# Editing a minibinder against a GatB/YqeY domain-containing protein

The target, a GatB/YqeY domain-containing protein from Chloroflexota, or possibly one domain of it: MLSRQSIEQALKEAMRSNDEVARRTLRMILSAIKLAEVEKGASLDETALVAVLQKELKSRRESIADAEKANRPDLAEAAKAEIAVIESFLPKQLTLEELEQIAREAILEANATTPADMGKVMKILMPKVQGRAAGDQVSQMVRKLLQG

The starting design, a 94-residue minibinder: DRLLRRLLRDRRFRRFLEPFLAGLLDFDMNAGQPGAPTARETADAFRAAARRAGVTARGMLALLSRLERRPHSDAEAELYSEMDADYRREAGLS

Folding the sequences together gives this model.
């Protein structure tokens, strides 16, 4: 089960094993979690923890794109190693085909026919994907399906 | 609570906040180890960092009020208590 405590235990293990990539990555994750707790004024449930991890993944994917553009494969490989650590705490990600199927079902459930119905669709769809796809990818899929 | 929400939108405050939160984690993870800084030494270092970043005593008290509700250890609780006392004195509230 994903929890702040399980991530803290992983950091302690990374410190004992001198795994510098894991130590640095988990330290940054826990700092981001603490920031989110300060912002919310409450501890994070599993859904909120997944959202923090997804945000950290997005940041590192952007760093990979930047590193590749700058011809810095060393920086890209470092970011990929960090992604592997973060992904070890996340549920299995949806393929585009799986996301499309779930999105079509949500559109039917919402009786949505136009992009103006986006909010209704997303209210049904977001709990179903639950951190297995990036939020902007989900919204783009729905918008495409509603436009025809 | 309004003050903290405003500070959380301020880029300068957030630039202070991120290393501050990382430092809290470091303090808690190393508490009790040989050579680890004491709560007093850590509070002094954080106070110096907050002064350099222009964070007011009332801003720090607002942040600590949020953190004190959920300490993860006795070490964190001690650190928050020392910092809170320092900033209440600085703000004229003690």
């Amino acid at each position: 089960m994903l929890s702040r405590q399980s991530i803290e235990q992983a950091l302690k293990e990374a410190m004992r094993s001198n795994d510098e990539v894991a130590r640095r990555t988990l330290r940054m994750i826990l700092s981001a979690i603490k920031l989110a707790e300060v912002e919310k004024g409450a501890s994070l449930d599993e859904t909120a923890l997944v959202a923090v991890l997804q945000k950290e993944l997005k940041s590192r994917r952007e760093s990979i794109a930047d590193a590749e553009k700058a011809n810095r494969p060393d920086l890209a490989e470092a970011a990929k190693a960090e992604i592997a650590v973060i992904e070890s705490f996340l549920p299995k990600q949806l393929t585009l085909e799986e996301l499309e199927q779930i999105a079509r079902e949500a559109i039917l459930e919402a009786n949505a026919t136009t992009p103006a119905d986006m909010g209704k669709v997303m209210k049904i769809l977001m709990p179903k994907v639950q951190g297995r796809a990036a939020g902007d990818q989900v919204s783009q899929m729905v918008r495409k399906l509603l436009q025809g | 609570d309004r003050l903290l929400r405003r500070l959380l939108r301020d880029r300068r405050f957030r630039r202070f906040l991120e290393p501050f939160l990382a430092g809290l984690l470091d303090f808690d993870m190393n508490a009790g180890q040989p050579g680890a800084p004491t709560a007093r030494e850590t509070a002094d270092a954080f106070r110096a960092a907050a002064r350099r970043a222009g964070v007011t005593a009332r801003g720090m008290l607002a942040l600590l009020s949020r953190l004190e509700r959920r300490p993860h250890s006795d070490a964190e609780a001690e650190l928050y208590s020392e910092m809170d006392a320092d900033y209440r004195r600085e703000a004229g509230l003690s």

The site is mostly helical. The target offers nonpolar side chains at Leu11, Met15, Leu30, Leu35 and Val38, among charged ones such as Arg4, Glu8, Arg27, Lys34, Glu37 and Glu39. Gly41, Ala42 and Ser43 follow in a loop.

All structures and outcomes here come from computed models of the interface, and none is measured. Each round edits the best design so far, called the incumbent, and is judged against it.

## Round 1: p.Arg5Glu

Is p.Arg5Glu predicted to weaken or strengthen the binder's grip?

Result: It strengthens the predicted grip, and this design becomes the incumbent. Arg5, in binder helix 1, has no lasting contact with the target, and Glu5 only grazes target Glu39. Binder Leu21 gains contact with target Val38, while binder Leu8 and Leu67 lose their packing against Glu39 and Val38, respectively. These shifts do not readily explain the gain.

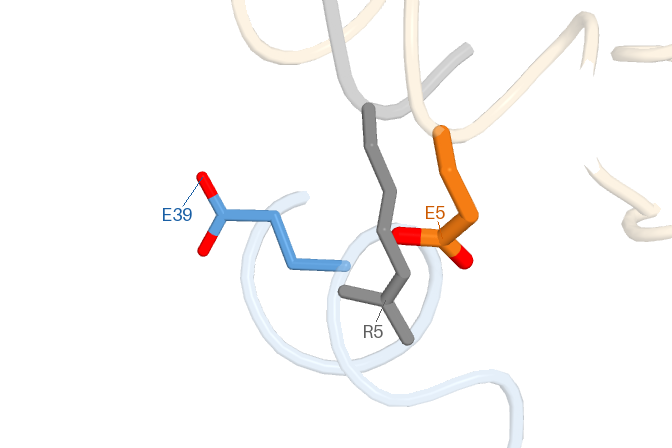
The p.Arg5Glu edit beside target Glu39, with the old side chain in gray, the new one in orange and the target in blue. Dashes in these pictures mark polar contacts in a single prediction; the text goes by what most predictions agree on, which may be fewer bonds.

## Round 2: p.Leu25Arg

Does p.Leu25Arg make the modelled binder stick better?

Result: No, predicted binding is far worse, and the incumbent stays. Leu25, in binder helix 2, rests against target Arg27 and Leu30. The variant cannot be placed reliably, so its contacts are unknown. A long, positive side chain probably suits neither the nonpolar leucine nor the like-charged arginine.

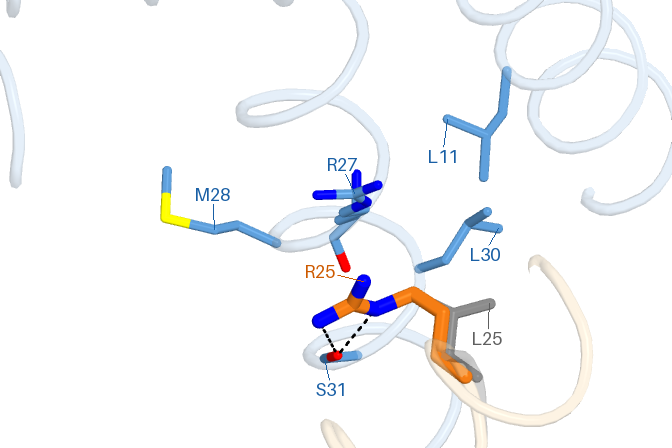
The p.Leu25Arg edit with target Leu11, Arg27, Met28, Leu30 and Ser31.

## Round 3: p.Leu17Tyr

Does p.Leu17Tyr improve or worsen predicted binding?

Result: It greatly worsens predicted binding, so Leu17 is kept. This leucine in binder helix 2 makes a hydrophobic contact with target Leu35. With tyrosine, no dependable arrangement of the complex emerges. The larger ring and its polar hydroxyl may not fit where leucine does.

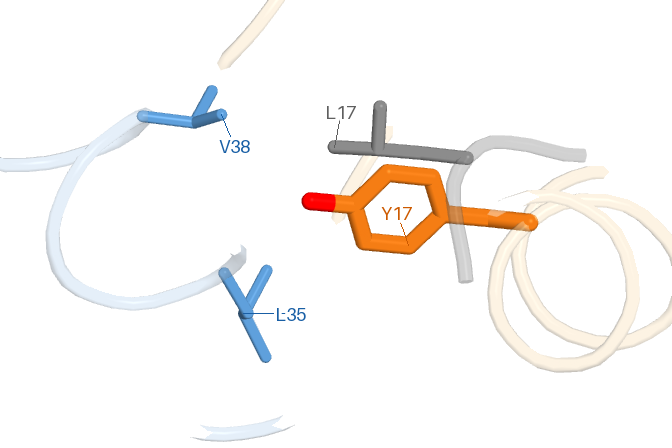
The p.Leu17Tyr edit with target Leu35 and Val38.

## Round 4: p.Arg14Ser/p.Leu21Asp

Going by the predictions, would I regret ordering p.Arg14Ser/p.Leu21Asp?

Result: Probably; computed binding gets far worse, and neither edit is kept. In binder helix 2, Arg14 forms a salt bridge with target Glu39, and Leu21 lies against target Lys34, Leu35 and Val38. The variant's placement is uncertain. Serine cannot supply the charge pair, and aspartate would put a charge on a largely nonpolar surface. Either could be responsible.

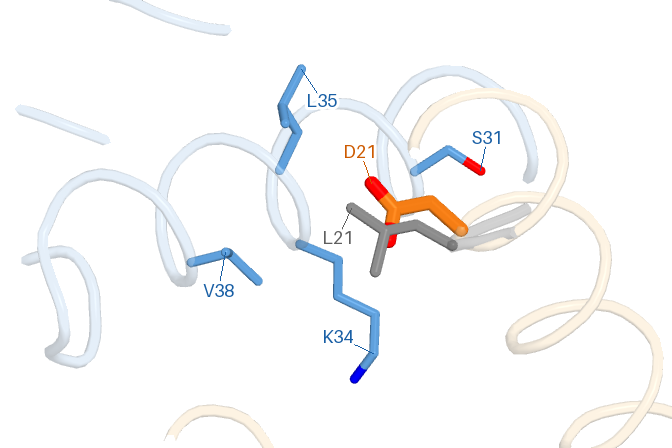
The p.Leu21Asp edit, with the variant overlaid on the earlier design's pose, near target Ser31, Lys34, Leu35 and Val38.

## Round 5: p.Glu18Tyr/p.Asp26Ile

Does p.Glu18Tyr/p.Asp26Ile sacrifice predicted binding strength?

Result: Yes, much of the predicted strength goes, and the incumbent stands. In binder helix 2, Glu18 only brushes target Leu35, whereas Asp26 forms a salt bridge with target Arg27. The variant has no trustworthy bound model. Losing that bridge is a plausible cause, though the bulk of tyrosine could also matter.

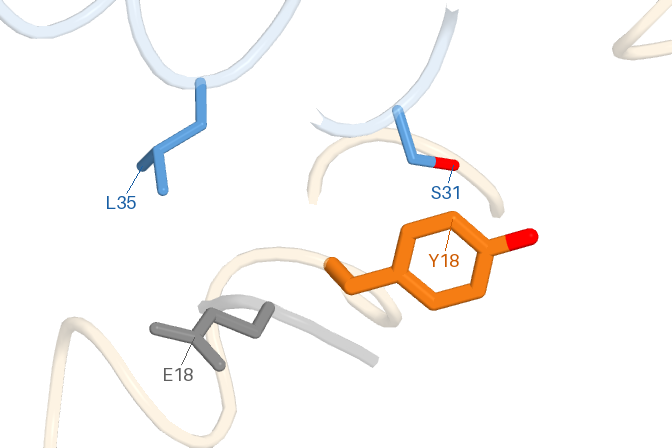
The p.Glu18Tyr edit, with the variant overlaid on the earlier design's pose, near target Ser31 and Leu35.

## Round 6: p.Arg70Asn/p.His72Lys

If I introduce p.Arg70Asn/p.His72Lys, does computed binding go down?

Result: No, it holds about steady in the prediction, and the incumbent remains. Both positions lie in a binder loop. Asn70 gives up arginine's hydrogen bond to target Ser43. Lys72 bonds to Ser43 instead, but loses histidine's hydrogen bond to target Arg4 and rests against that residue despite their like charges. Binder Leu8 and Met29 gain contacts with target Glu39 and Lys12, respectively, so gains may offset losses.

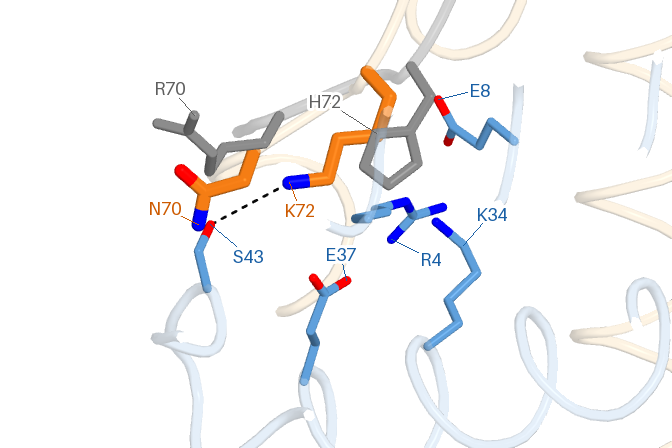
The p.Arg70Asn/p.His72Lys edits with target Arg4, Glu8, Lys34, Glu37 and Ser43.

## Round 7: p.Arg66Lys

Does p.Arg66Lys weaken or strengthen the modelled grip?

Result: It sharply weakens the modelled grip, and Arg66 stays. From binder helix 4, arginine hydrogen-bonds to the backbone of target Val38 and lies against Val38 and Gly41. Lysine keeps only the Val38 packing, and binder Leu21 loses its own Val38 contact. Positive charge alone seems insufficient; the reach and bonding geometry of arginine's guanidinium group probably matter.

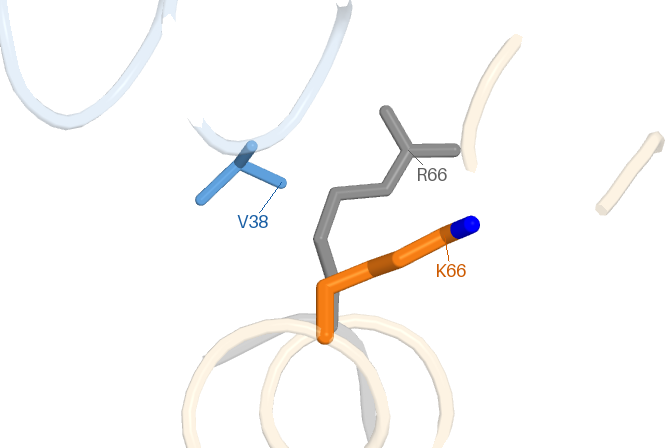
The p.Arg66Lys edit beside target Val38, with the old binder overlaid on the new pose.

## Round 8: p.His72Glu

Is p.His72Glu expected to make the binder stick better?

Result: No, predicted binding stays roughly where it was, and the edit is not adopted. In the binder loop, glutamate trades histidine's hydrogen bond to target Arg4 for salt bridges with Arg4 and Lys34. It also comes close to target Glu8 and Glu37. Attraction and repulsion may cancel on this patch of mixed charge.

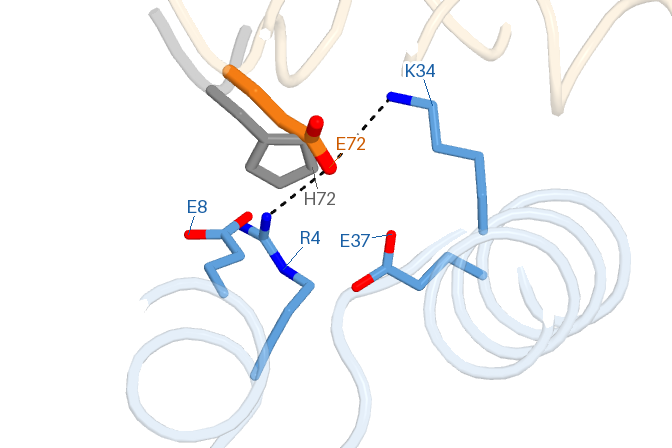
The p.His72Glu edit with target Arg4, Glu8, Lys34 and Glu37.

## Round 9: p.Leu21Val

Can you tell whether p.Leu21Val improves or worsens computed binding?

Result: It improves computed binding, and Val21 joins Glu5 in the incumbent. The smaller side chain still meets target Lys34 and Leu35 but no longer reaches Val38. Binder Leu8, Glu18 and Leu25 gain contacts with target Glu39, Leu35 and Ser31, respectively, while binder His72 lets go of target Arg4. A compact hydrophobic residue may let helix 2 settle more snugly.

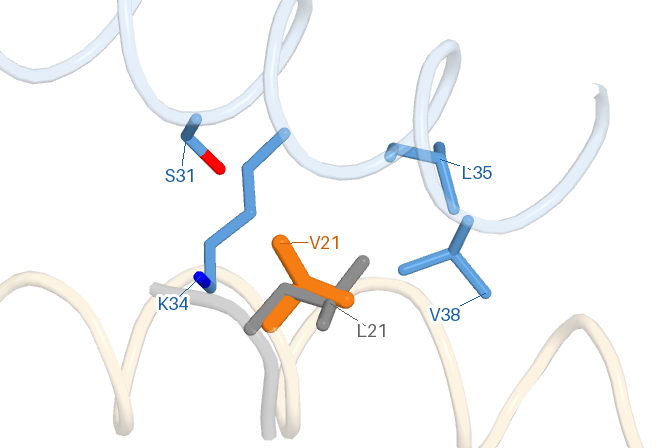
The p.Leu21Val edit with target Ser31, Lys34, Leu35 and Val38.

## Round 10: p.Arg66Leu

Is p.Arg66Leu an order I would regret, judging by modelled binding?

Result: Probably; predicted binding gets worse, and the incumbent is unchanged. Leucine preserves the packing against target Val38 and Gly41, but its side chain cannot donate a hydrogen bond to the Val38 backbone. As with lysine, the missing bond is a likely cause.

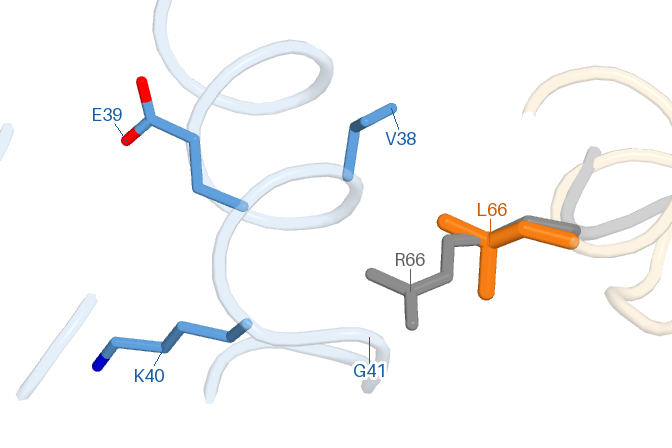
The p.Arg66Leu edit with target Val38, Glu39, Lys40 and Gly41.

## Round 11: p.Asp26Asn/p.Leu63His

Does p.Asp26Asn/p.Leu63His cost any computed binding strength?

Result: Yes, the predicted loss is large, and both edits are dropped. Binder Asp26 pairs with target Arg27, while Leu63, in binder helix 4, only skims target Val38. The variant finds no convincing position on the target. Removing the charge at 26 again accompanies a steep loss, but histidine could separately disturb helix 4.

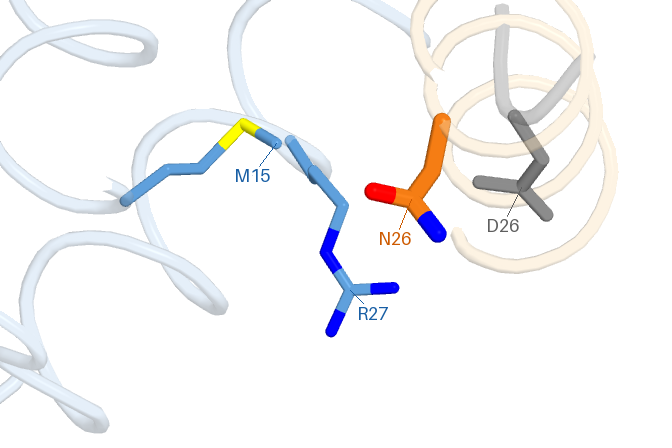
The p.Asp26Asn edit with target Met15 and Arg27.

## Round 12: p.Leu8Arg/p.Arg66Tyr

If I introduce p.Leu8Arg/p.Arg66Tyr, does predicted binding fall?

Result: Yes, it drops steeply in the prediction, and the incumbent holds. Arg8, in binder helix 1, keeps leucine's contact with target Glu39 and adds hydrogen bonds to the backbone of Val38 and Glu39. Binder Tyr66 still covers target Val38 and Gly41, but its hydrogen bond goes to the backbone of Glu37 instead of Val38. Binder Arg14 loses its salt bridge with target Glu39. The new bonds apparently fail to replace the old ones, though neither edit can be blamed alone.

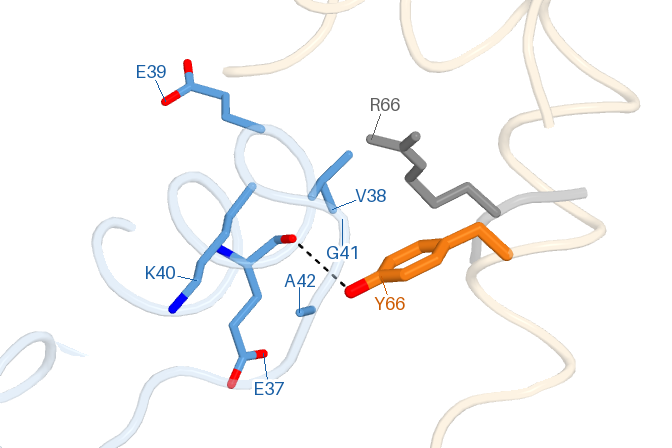
The p.Arg66Tyr edit with target residues Glu37 through Ala42.

## Round 13: p.Leu67Asp

Would p.Leu67Asp weaken or strengthen the predicted grip?

Result: It severely weakens the predicted grip, so Leu67 remains. This leucine in binder helix 4 hardly reaches target Val38. Aspartate meets target Gly41, but binder Arg70 loses its hold on target Ala42 and Ser43, and binder Glu18 parts from target Leu35. Leucine may support the neighbouring binder loop in a way that a charged residue cannot.

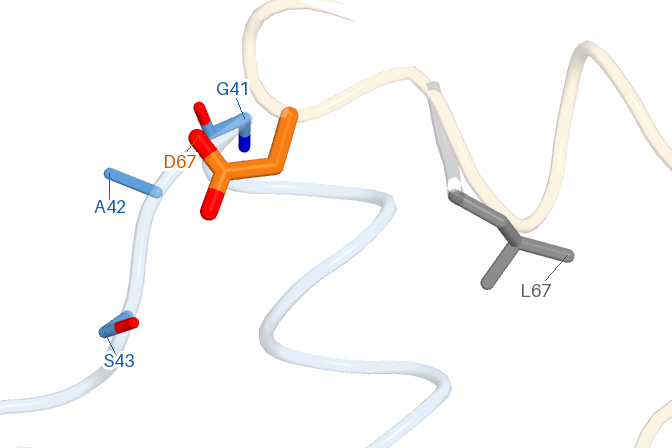
The p.Leu67Asp edit near target Gly41, Ala42 and Ser43, with the old binder overlaid on the new pose.

## Round 14: p.Leu8Asn/p.Arg70Met

Does p.Leu8Asn/p.Arg70Met make the binder stick better in the model?

Result: No, modelled binding is about the same, and neither edit is carried forward. Binder Asn8 retains only a trace of leucine's contact with target Glu39. Binder Arg70 lies against target Ala42 and Ser43 and hydrogen-bonds to the latter, whereas Met70 leans on Glu37 and Val38. This new packing may compensate for the lost contacts.

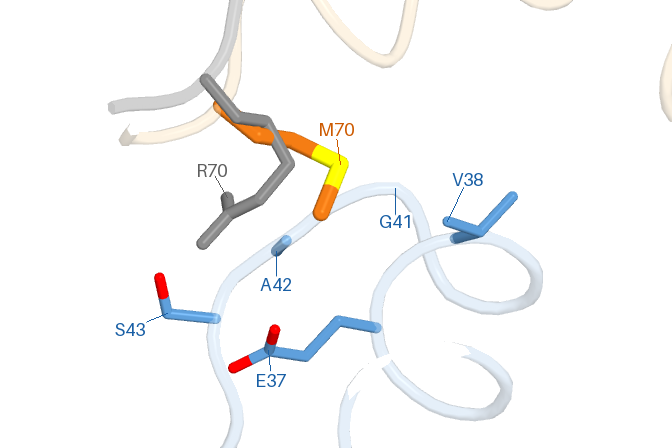
The p.Arg70Met edit with target Glu37, Val38, Gly41, Ala42 and Ser43.

## Round 15: p.Leu25Val/p.Arg70Leu

Does p.Leu25Val/p.Arg70Leu improve or worsen expected binding?

Result: It improves expected binding, and both edits enter the incumbent. Binder Val25 keeps target Leu30 and Ser31 as neighbours and exchanges Arg27 for Lys34. Binder Leu70 gives up target Ser43, retains Ala42 and adds Glu37 and Val38. Binder Val21 and Met29 now reach target Ser31 and Arg23, respectively, although binder Asp28 approaches the like-charged target Glu8. Better nonpolar packing is a plausible explanation, but the credit belongs to the pair.

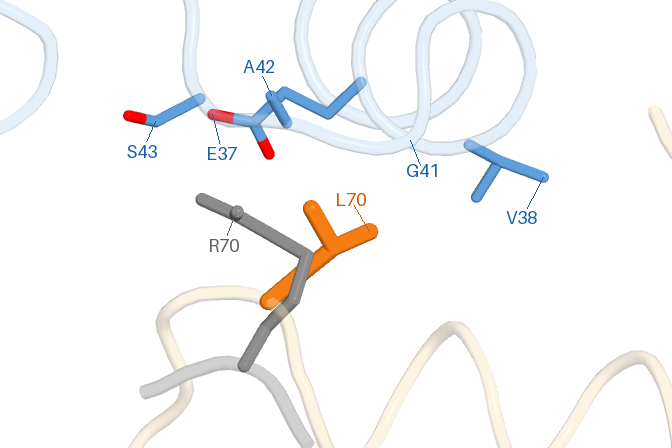
The p.Arg70Leu edit with target Glu37, Val38, Gly41, Ala42 and Ser43.

## Round 16: p.Leu70Met

On predicted binding alone, would I regret ordering p.Leu70Met?

Result: Not really; predicted binding is essentially unchanged, and Leu70 stays. Methionine keeps the contacts with target Glu37, Val38 and Ala42 and adds Gly41, while binder Arg66 gains a hydrogen bond to the backbone of target Glu39. These additions bring no clear benefit, suggesting that either hydrophobic side chain serves.

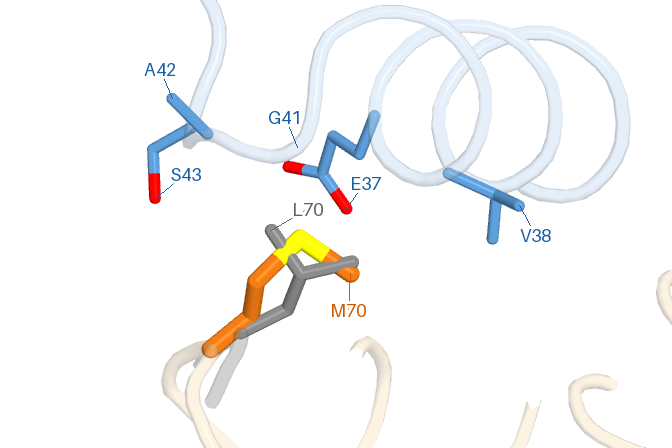
The p.Leu70Met edit with target Glu37, Val38, Gly41, Ala42 and Ser43.

## The final design and what the target wants

The best design is that of round 15. It carries p.Arg5Glu/p.Leu21Val/p.Leu25Val/p.Arg70Leu and is predicted to bind far better than the start.

Its sequence: DRLLERLLRDRRFRRFLEPFVAGLVDFDMNAGQPGAPTARETADAFRAAARRAGVTARGMLALLSRLERLPHSDAEAELYSEMDADYRREAGLS

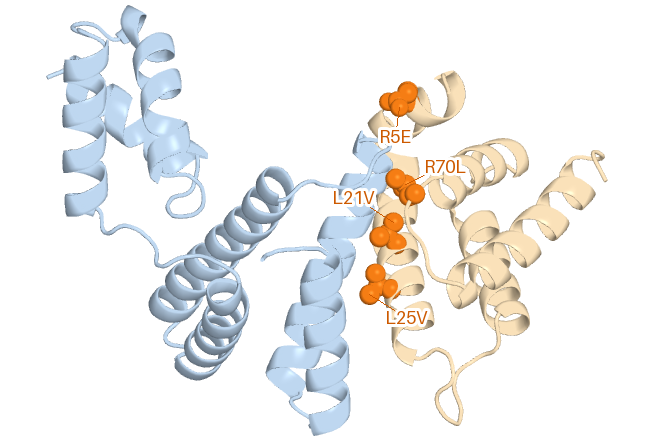
The whole final complex, with the target in pale blue, the binder in pale orange and side chains that differ from the start as orange spheres.

The predictions favor a hydrophobic face on binder helix 2. In the confidently modelled final interface, Leu17 meets target Leu35, compact valines at 21 and 25 together cover target Leu30, Ser31, Lys34 and Leu35, and Met29 reaches target Leu11, Met15, Arg23 and Arg27. Complementary charges border this face: binder Arg14, Asp26 and Glu76 pair with target Glu39, Arg27 and Lys34, respectively, although no round isolates their contributions.

Near the target's loop, the predictions favor arginine at binder position 66, bonded to the backbone of target Val38, with leucine at 67 and leucine or methionine at 70. They also prefer glutamate to arginine at binder position 5, for no evident reason, while position 72 appears to tolerate either charge.

They disfavor tyrosine at binder position 17, arginine at 25, aspartate at 67 and every replacement tried for Arg66. Paired edits also counsel against removing the charge at 14 or 26, or adding one at 21.